The target was ATP synthase F1 subunit epsilon from Candidatus Harrisonbacteria.

Target sequence: MSTLDLKIVTPDGVQFSQEVESATIPTSSGQITVLPKHSPLVSELKQGKLLVRTGNKVDEFDITSGVLEVRRSGAVIILTDSV

Starting minibinder sequence: QKKLSKKQRAEFKRLLLPFIDFIVDEIIKNAGNSDALLKPPKSENEYEFVEDLKEVLEENDVDLSDKVELMKEGKITIKEAWKLLKVALKLYIQ

Structure prediction before any mutation:
């Protein structure tokens, strides 16, 4: 089973850090779903719901402005004001 | 507010991405202490970003040059650097 390393980071620290199967992220250019081995990317976040899927579990986070970064390592970083 | 030229956008993007990585890494290393001081720029890329950021802010009449100087001196907090990053991102996107 393929996973990606997702971190949700605020100025107050790492609020979520787990290997997950997918993340669906509201960006200013549209909603995107990031899967394992997604190519590197940086996008501006749009206020909305971040959905995180692991198996049958779906976690939901309310996010605000910020940055989505998919690193060349494959790590996925959500840098936002609060969650 | 002036828009960045195509050349300025390319240069800004080249330096903005490593700065995002630097901020994220500092947040992680400091275990959520956003009042901790950000390490001053030491790499060539970090120096170039700080200079480009100051220039772009001045060209767009954004009065944050004192925060950029504090960053060069290692006197800016992670929380303050995050605010600068958000401003920089907005300038890059427009």
């Amino acid at each position: 089973m393929s996973t990606l390393d997702l971190k949700i980071v605020t100025p107050d620290g790492v609020q979520f850090s787990q290997e997950v199967e997918s993340a669906t992220i509201p960006t200013s250019s549209g909603q995107i779903t990031v899967l394992p081995k997604h190519s590197p990317l940086v996008s501006e976040l749009k206020q909305g719901k971040l959905l995180v899927r692991t198996g049958n579990k779906v976690d939901e986070f309310d996010i605000t402005s910020g940055v989505l970064e998919v690193r060349r390592s494959g790590a996925v970083i959500i840098l936002t004001d609060s969650v | 507010q002036k828009k960045l030229s195509k050349k300025q956008r390319a240069e800004f993007k080249r330096l903005l991405l490593p700065f995002i990585d630097f901020i994220v890494d500092e947040i992680i290393k400091n275990a959520g202490n956003s009042d901790a001081l950000l390490k001053p720029p030491k790499s060539e890329n970090e120096y170039e970003f700080v200079e480009d950021l100051k220039e772009v802010l001045e060209e767009n009449d954004v009065d944050l040059s004192d925060k950029v100087e504090l960053m060069k001196e290692g006197k800016i907090t992670i929380k303050e650097a995050w605010k600068l990053l958000k401003v920089a991102l907005k300038l890059y996107i427009q």

All structures and changes in binding described here were predicted by computation, and none was checked by measurement.

The first variant combined D25E and G32L, which made for a worse predicted binder than the starting design. At binder position 25, in helix 1, glutamate kept the salt bridge that aspartate had made with target R71. The loop glycine had grazed target P11, D12 and G13, whereas leucine only grazed D12, so its added bulk found little to cover. Binder I20 also lost its packing against target V67.

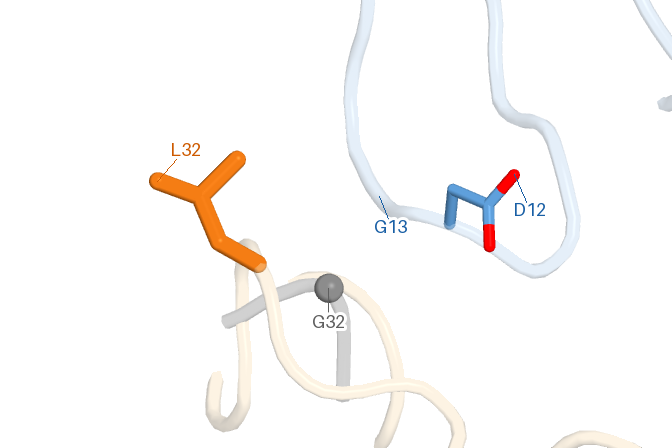
G32L beside target D12 and G13, with the old side chain in gray, the new one in orange and target residues in blue. These views use one predicted model apiece and draw its polar contacts as dashes; the description keeps to bonds found in a majority of the models.

The V24K, I27L and S34A form performed far worse in prediction than the starting design. Binder V24 had rested on target I77, I27 on target V9 and G13, and S34 had touched target P11 while hydrogen-bonding to D12. The variant could not be placed reliably on the target, so its contacts were unknown. A charge facing a hydrophobic patch may have been costly, but the three replacements could not be separated.

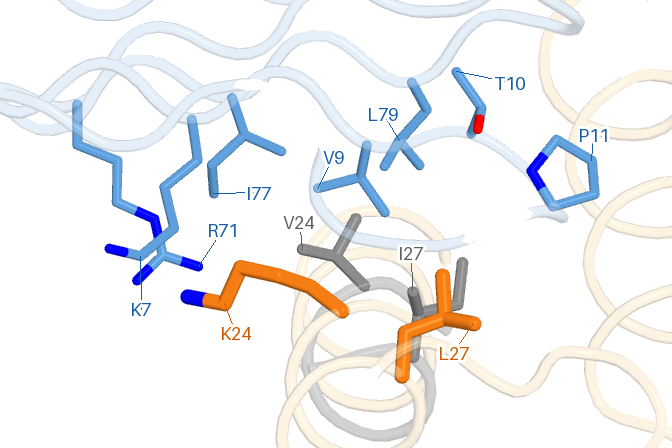
I27L and V24K with target K7, V9, T10, P11, R71, I77 and L79.

The variant with L17V and V24I, both in helix 1, seemed from the prediction to bind more strongly than the starting design. Leucine 17 had packed against target V42, while the shorter valine only brushed V42 and E69. Isoleucine 24 kept valine's contact with target I77, and binder I27 gained one with target T10. An extra carbon plausibly suited the hydrophobic surface opposite position 24, though neither replacement was tried alone. Both were carried forward.

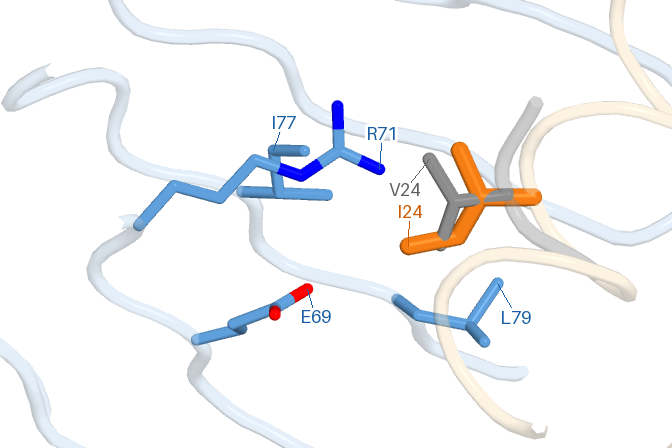
V24I with target E69, R71, I77 and L79.

With I27Y, affinity was expected to fall below that of the best design so far. The isoleucine had lain across target V9, T10, P11 and G13. Tyrosine kept V9, T10 and P11 and hydrogen-bonded to the backbone of T10, but let go of G13. Binder I28 also lost target V14, and binder S34 lost its hydrogen bond to target D12. The large ring may have disturbed its neighbours by more than the new bond repaid.

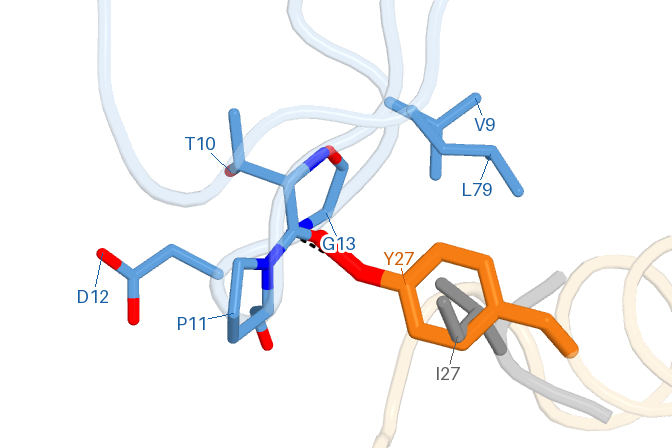
I27Y with target V9, T10, P11, D12, G13 and L79.

Taking the best design so far as the baseline, I20A, I27L and S34A together lowered predicted affinity sharply. Binder position 20 went from packing against target V67 to scarcely reaching E69. Leucine 27 kept only target V9 from the stretch isoleucine had covered, suggesting that shape mattered as well as hydrophobicity. Alanine 34 still touched target P11 but had no hydroxyl to offer D12. Any of these losses could have contributed.

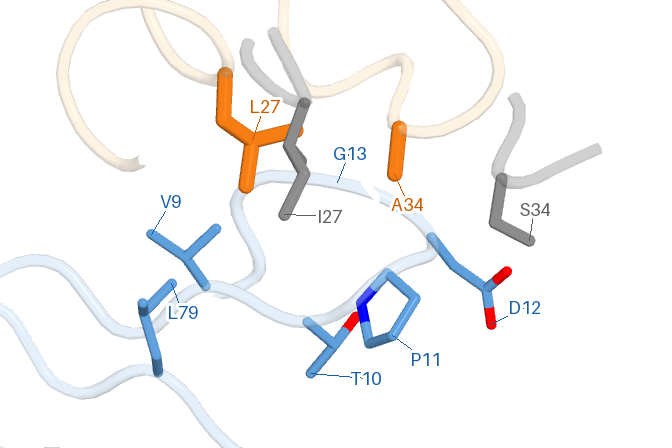
I27L and S34A with target V9, T10, P11, D12, G13 and L79.

The replacement K86M, in helix 4, made for a far better predicted binder. Lysine had formed a salt bridge with target D81, whereas methionine packed against target L79. The binder shifted: its I20 moved from target V67 to L79, its I24 and W82 gained target V9, and its D21 no longer sat close to the like charge of target E69. Burying hydrophobic surface probably paid more than the salt bridge had, since ion pairs near water often contribute little. M86 was carried forward.

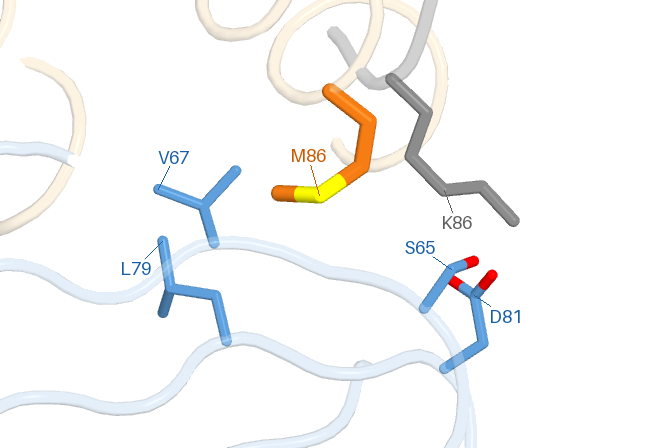
K86M with target S65, V67, L79 and D81.

The I28E form was predicted to perform on a par with the best design so far. Both isoleucine and glutamate at this helix 1 position packed against target V14. Glutamate can presumably lay its carbon stem on such a residue while leaving its charge in water. The design kept I28.

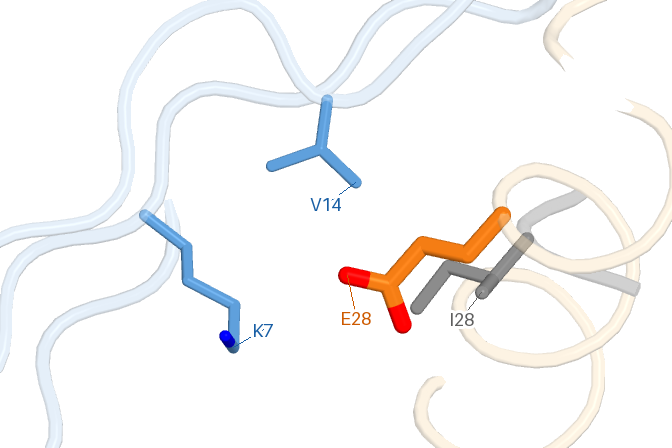
I28E with target K7 and V14.

The K13E, I20S and E58K variant appeared in the model to bind more strongly than the best design so far. Binder K13 had made no lasting contact, but glutamate lay against target R72, where a negative charge should be more welcome. Serine 20 gave up isoleucine's packing on target L79 and hydrogen-bonded to target E69. Position 58, in helix 2, stayed off the target. Binder F12, V17 and L89 also gained target V42, R71 and E69, respectively. A better match to the charged residues was a plausible cause, and all three replacements were carried forward.

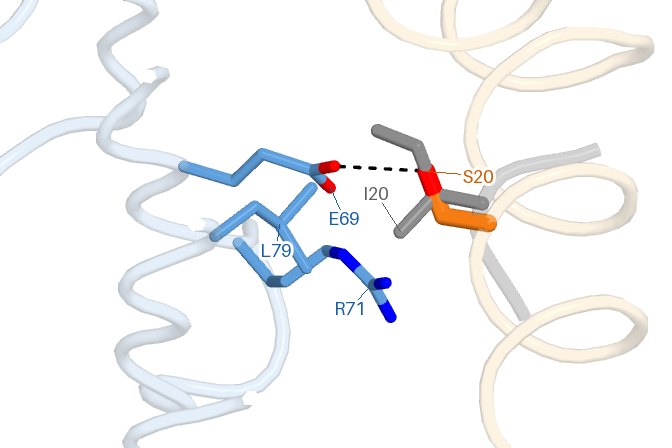
I20S with target E69, R71 and L79.

With S5T, D66K and L89V, affinity was expected to drop steeply. Binder positions 5 and 66 had no stable target contact before or after. In helix 4, L89 had spanned target V67 and E69, but valine reached only V67. Binder F12 and I93 lost their packing on target V42, and the backbone hydrogen bond from binder Q94 to V42 disappeared. The shorter side chain may have loosened this end of the interface.

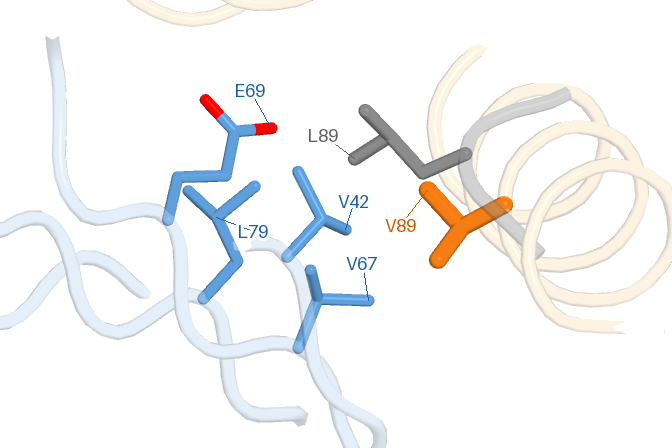
L89V with target V42, V67, E69 and L79.

Relative to the best design so far, L16I with I93A lowered predicted affinity. Neither side chain at binder position 16 held a contact with the target. Near the binder's C-terminus, I93 had covered target V42, S43 and E44, and alanine no longer reached E44. Binder K90 lost its salt bridge to E44, and Q94 its backbone bond to target V42. Less coverage of this strand was a possible cause, though not an isolated one.

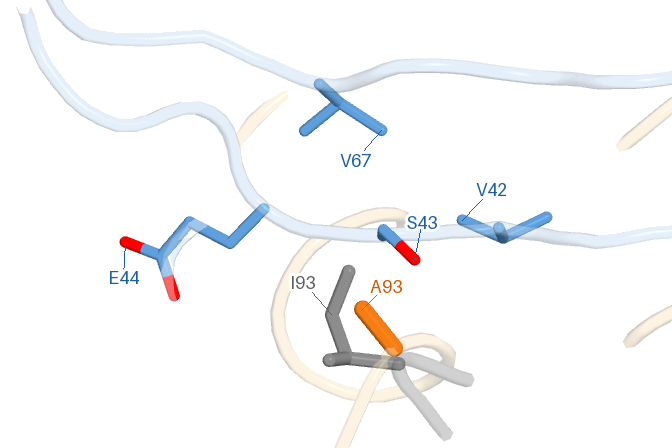
I93A with target V42, S43, E44 and V67.

Together, L16I, D25P and L89V made for a much worse predicted binder. Isoleucine 16 just brushed target E69, while valine 89 again lost E69 and kept V67. Binder position 25 had no regular contact in either form, but proline lacks the amide hydrogen that a helix needs and may have distorted helix 1. The backbone bond between binder Q94 and target V42 was again missing.

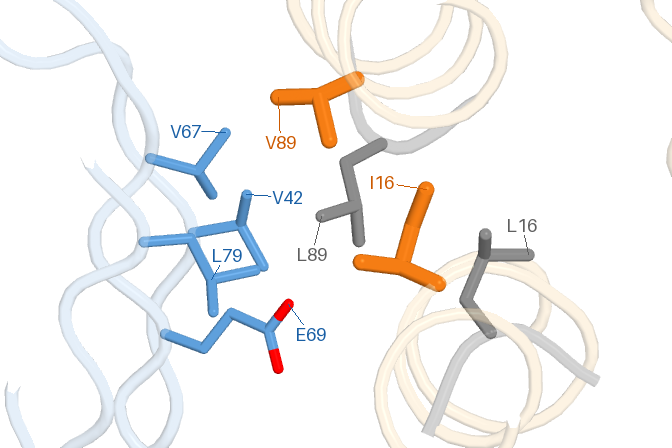
L89V and L16I with target V42, V67, E69 and L79.

The L16I, S65Q and I93A form was predicted to perform worse than the best design so far. Binder positions 16 and 65 stayed clear of the target, and alanine 93 again held target V42 and S43 without E44. Binder F12 and Q94 both lost their contacts with V42. The result resembled that of L16I with I93A, suggesting that S65Q, in helix 3, mattered little.

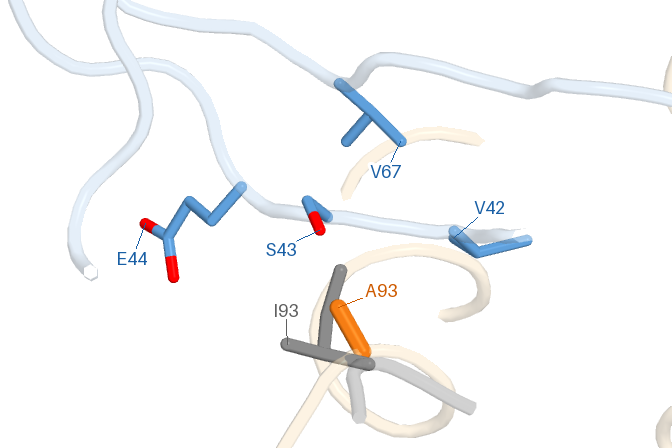
I93A with target V42, S43, E44 and V67.

The D21Y variant seemed, by computation, to bind far less strongly than the best design so far. This helix 1 aspartate had formed a salt bridge with target R71. Tyrosine packed against the arginine and hydrogen-bonded to it, but carried no charge, and binder Q94 lost its backbone bond to target V42. As the only replacement, it suggested that R71 was better served by a compact acid than by a bulky neutral partner.

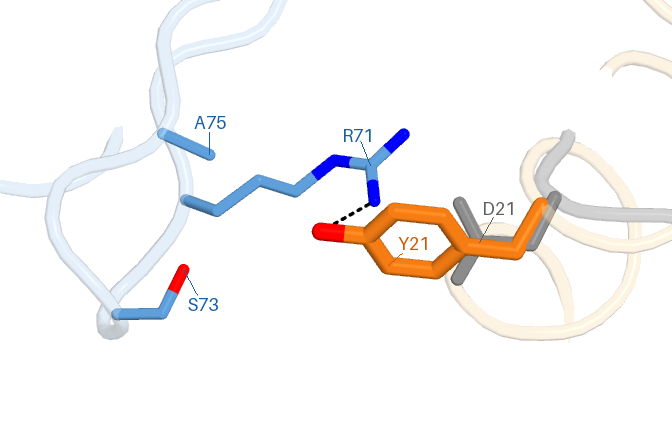
D21Y with target R71, S73 and A75.

With K29A and L89V, a large decrease in affinity was expected. Binder position 29 had no persistent contact as lysine or alanine. Valine 89 once more kept target V67 and lost E69, and the bond from binder Q94 to target V42 went too. The recurring pattern cast suspicion on valine, which is shorter than leucine and less suited to a helix.

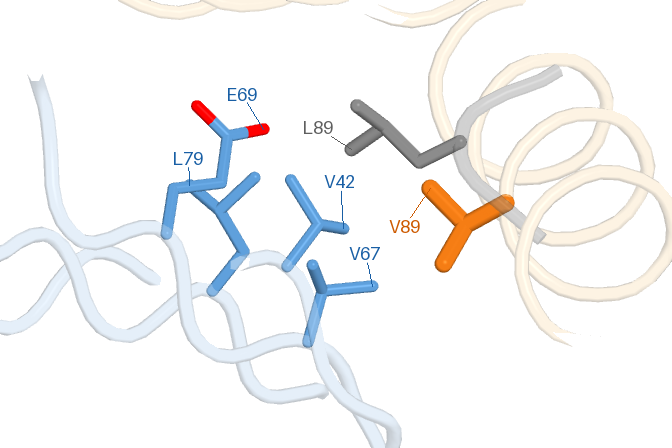
L89V with target V42, V67, E69 and L79.

Against the best design so far, L16I alone lowered predicted affinity. Neither leucine nor isoleucine settled against the target, so direct contacts did not explain the result. Binder I93 gained target V67 while Q94 lost its backbone bond to target V42, hinting that branching close to the backbone had altered the binder's own packing. This replacement might therefore account for the losses seen when it accompanied I93A.

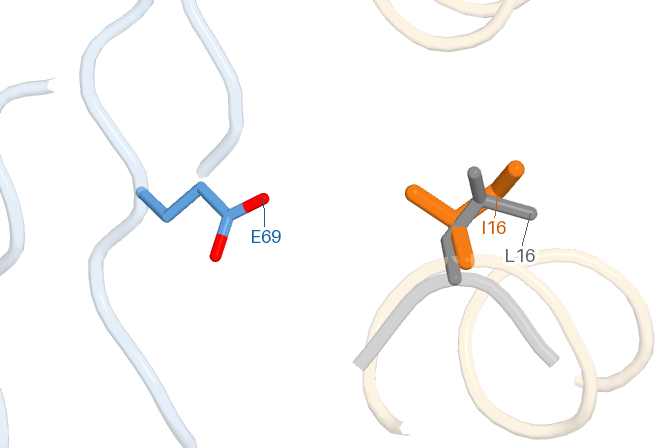
L16I with target E69.

The combination of F12V, L16I and L91I made for a far worse predicted binder. Binder F12 had packed against target V42, and the small valine lost that contact. Positions 16 and 91 stayed off the target. Binder K90 lost its salt bridge with target E44, and Q94 its bond to V42. Removing the ring, and adding β-branched residues to helices 1 and 4, could each have deepened the loss seen with L16I alone.

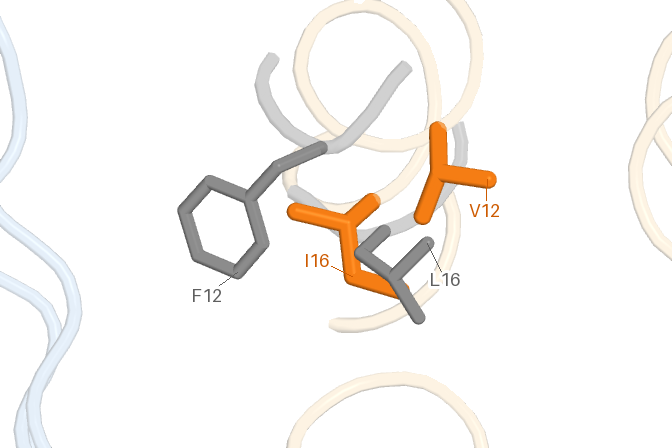
F12V and L16I, with the old binder laid onto the new pose and no target residue close enough to be drawn.

The K42S and L89V form performed worse in prediction than the best design so far. Binder position 42, in a loop, made no sustained contact either way. Valine 89 again touched target V67 without E69, and binder Q94 lost its bond to target V42. The contacts did not explain why this decline was milder than with the earlier L89V variants.

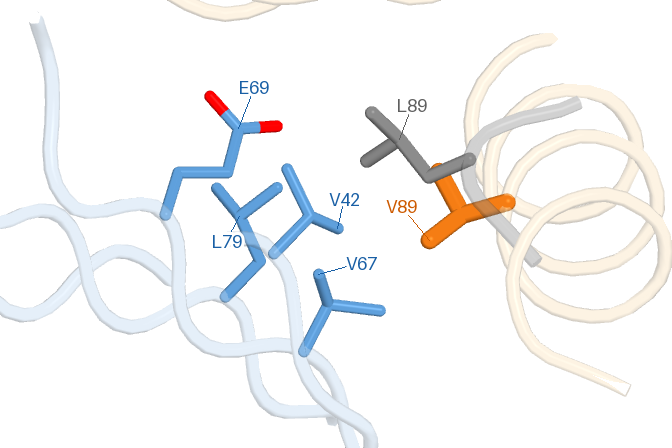
L89V with target V42, V67, E69 and L79.

The E13D, I24W and W82T variant appeared in the model to bind much less strongly than the best design so far. The shorter aspartate 13 lost target R72. Tryptophan 24 kept target V9 and reached K7, R71 and I77, but left L79. Binder W82 had covered target V9, T10, P11, L79 and T80 and hydrogen-bonded to D81, whereas threonine touched only P11. The binder shifted, and its I27 lost target P11 and G13. A new ring at position 24 apparently could not make up for what the variant gave away.

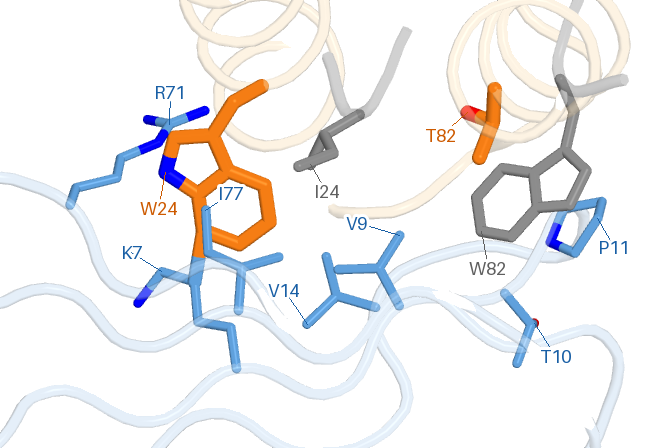
W82T and I24W with target K7, V9, T10, P11, V14, R71 and I77.

With I27V, Y92F and I93Q, affinity was expected to fall a long way. Binder position 27 exchanged target P11 and G13 for V9, and position 92 lost its faint touch on target V42. Glutamine 93 hydrogen-bonded to target S43 in place of isoleucine's packing across V42, S43 and E44. The binder moved, bringing its D21 near the like charge of target E69. Lost packing and repulsion may both have contributed.

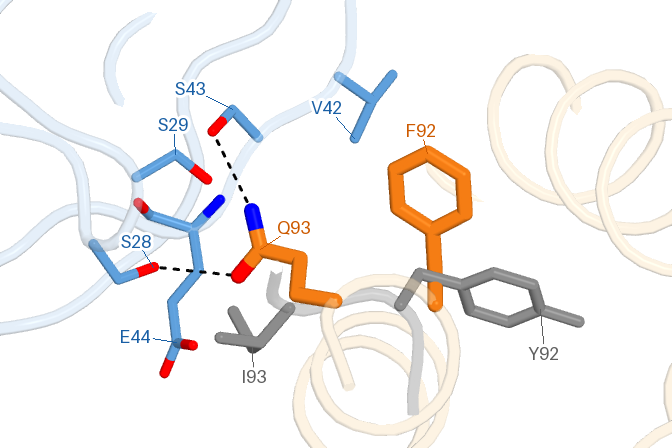
I93Q and Y92F with target S28, S29, V42, S43 and E44, the old binder laid onto the new pose.

The best design overall carried K13E, L17V, I20S, V24I, E58K and K86M. It was predicted to bind far better than the starting design, and its interface was modelled with confidence.

Final sequence: QKKLSKKQRAEFERLLVPFSDFIIDEIIKNAGNSDALLKPPKSENEYEFVEDLKEVLKENDVDLSDKVELMKEGKITIKEAWKLLMVALKLYIQ

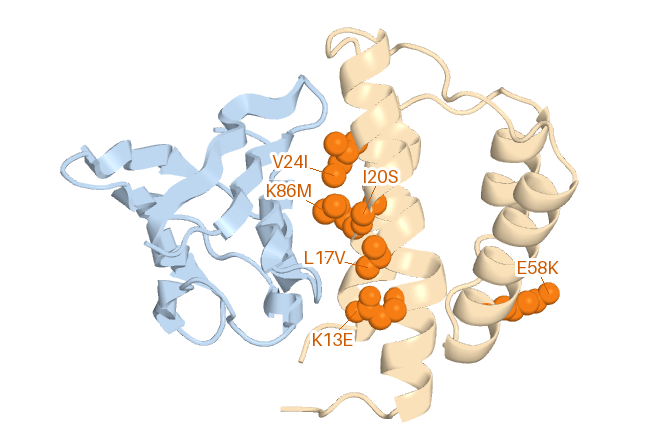
The final complex, with the target in pale blue, the binder in pale orange and the side chains that differ from the start as orange spheres.

The predictions favored hydrophobic cover for the target surface around V9, P11 and L79. Binder W82 made the broadest contact there, with I24 and I27 beside it, and methionine in place of lysine at position 86 gave the clearest single gain. Isoleucine at 27 did better than tyrosine, while position 28 accepted either isoleucine or glutamate.

Opposite the target's charged E69, R71 and R72, the predictions favored aspartate at binder position 21 to pair with R71. Serine at 20, bonding to E69, and glutamate at 13, beside R72, were supported only as part of a group. Along target L41 to E44 and at V67, the preferred design used binder F12, L89 and I93 for packing, K90 for a salt bridge to E44, and Q94 for a backbone bond to V42 that many weaker variants lacked.

The replacements to avoid on their own evidence were I27Y, D21Y and L16I, the last despite its lack of a steady target contact. Valine at 89 lowered predicted binding in every combination tried. Shrinking F12, W82 or I93, putting lysine or tryptophan at 24, and putting proline in helix 1 were also disfavored, though only alongside other replacements.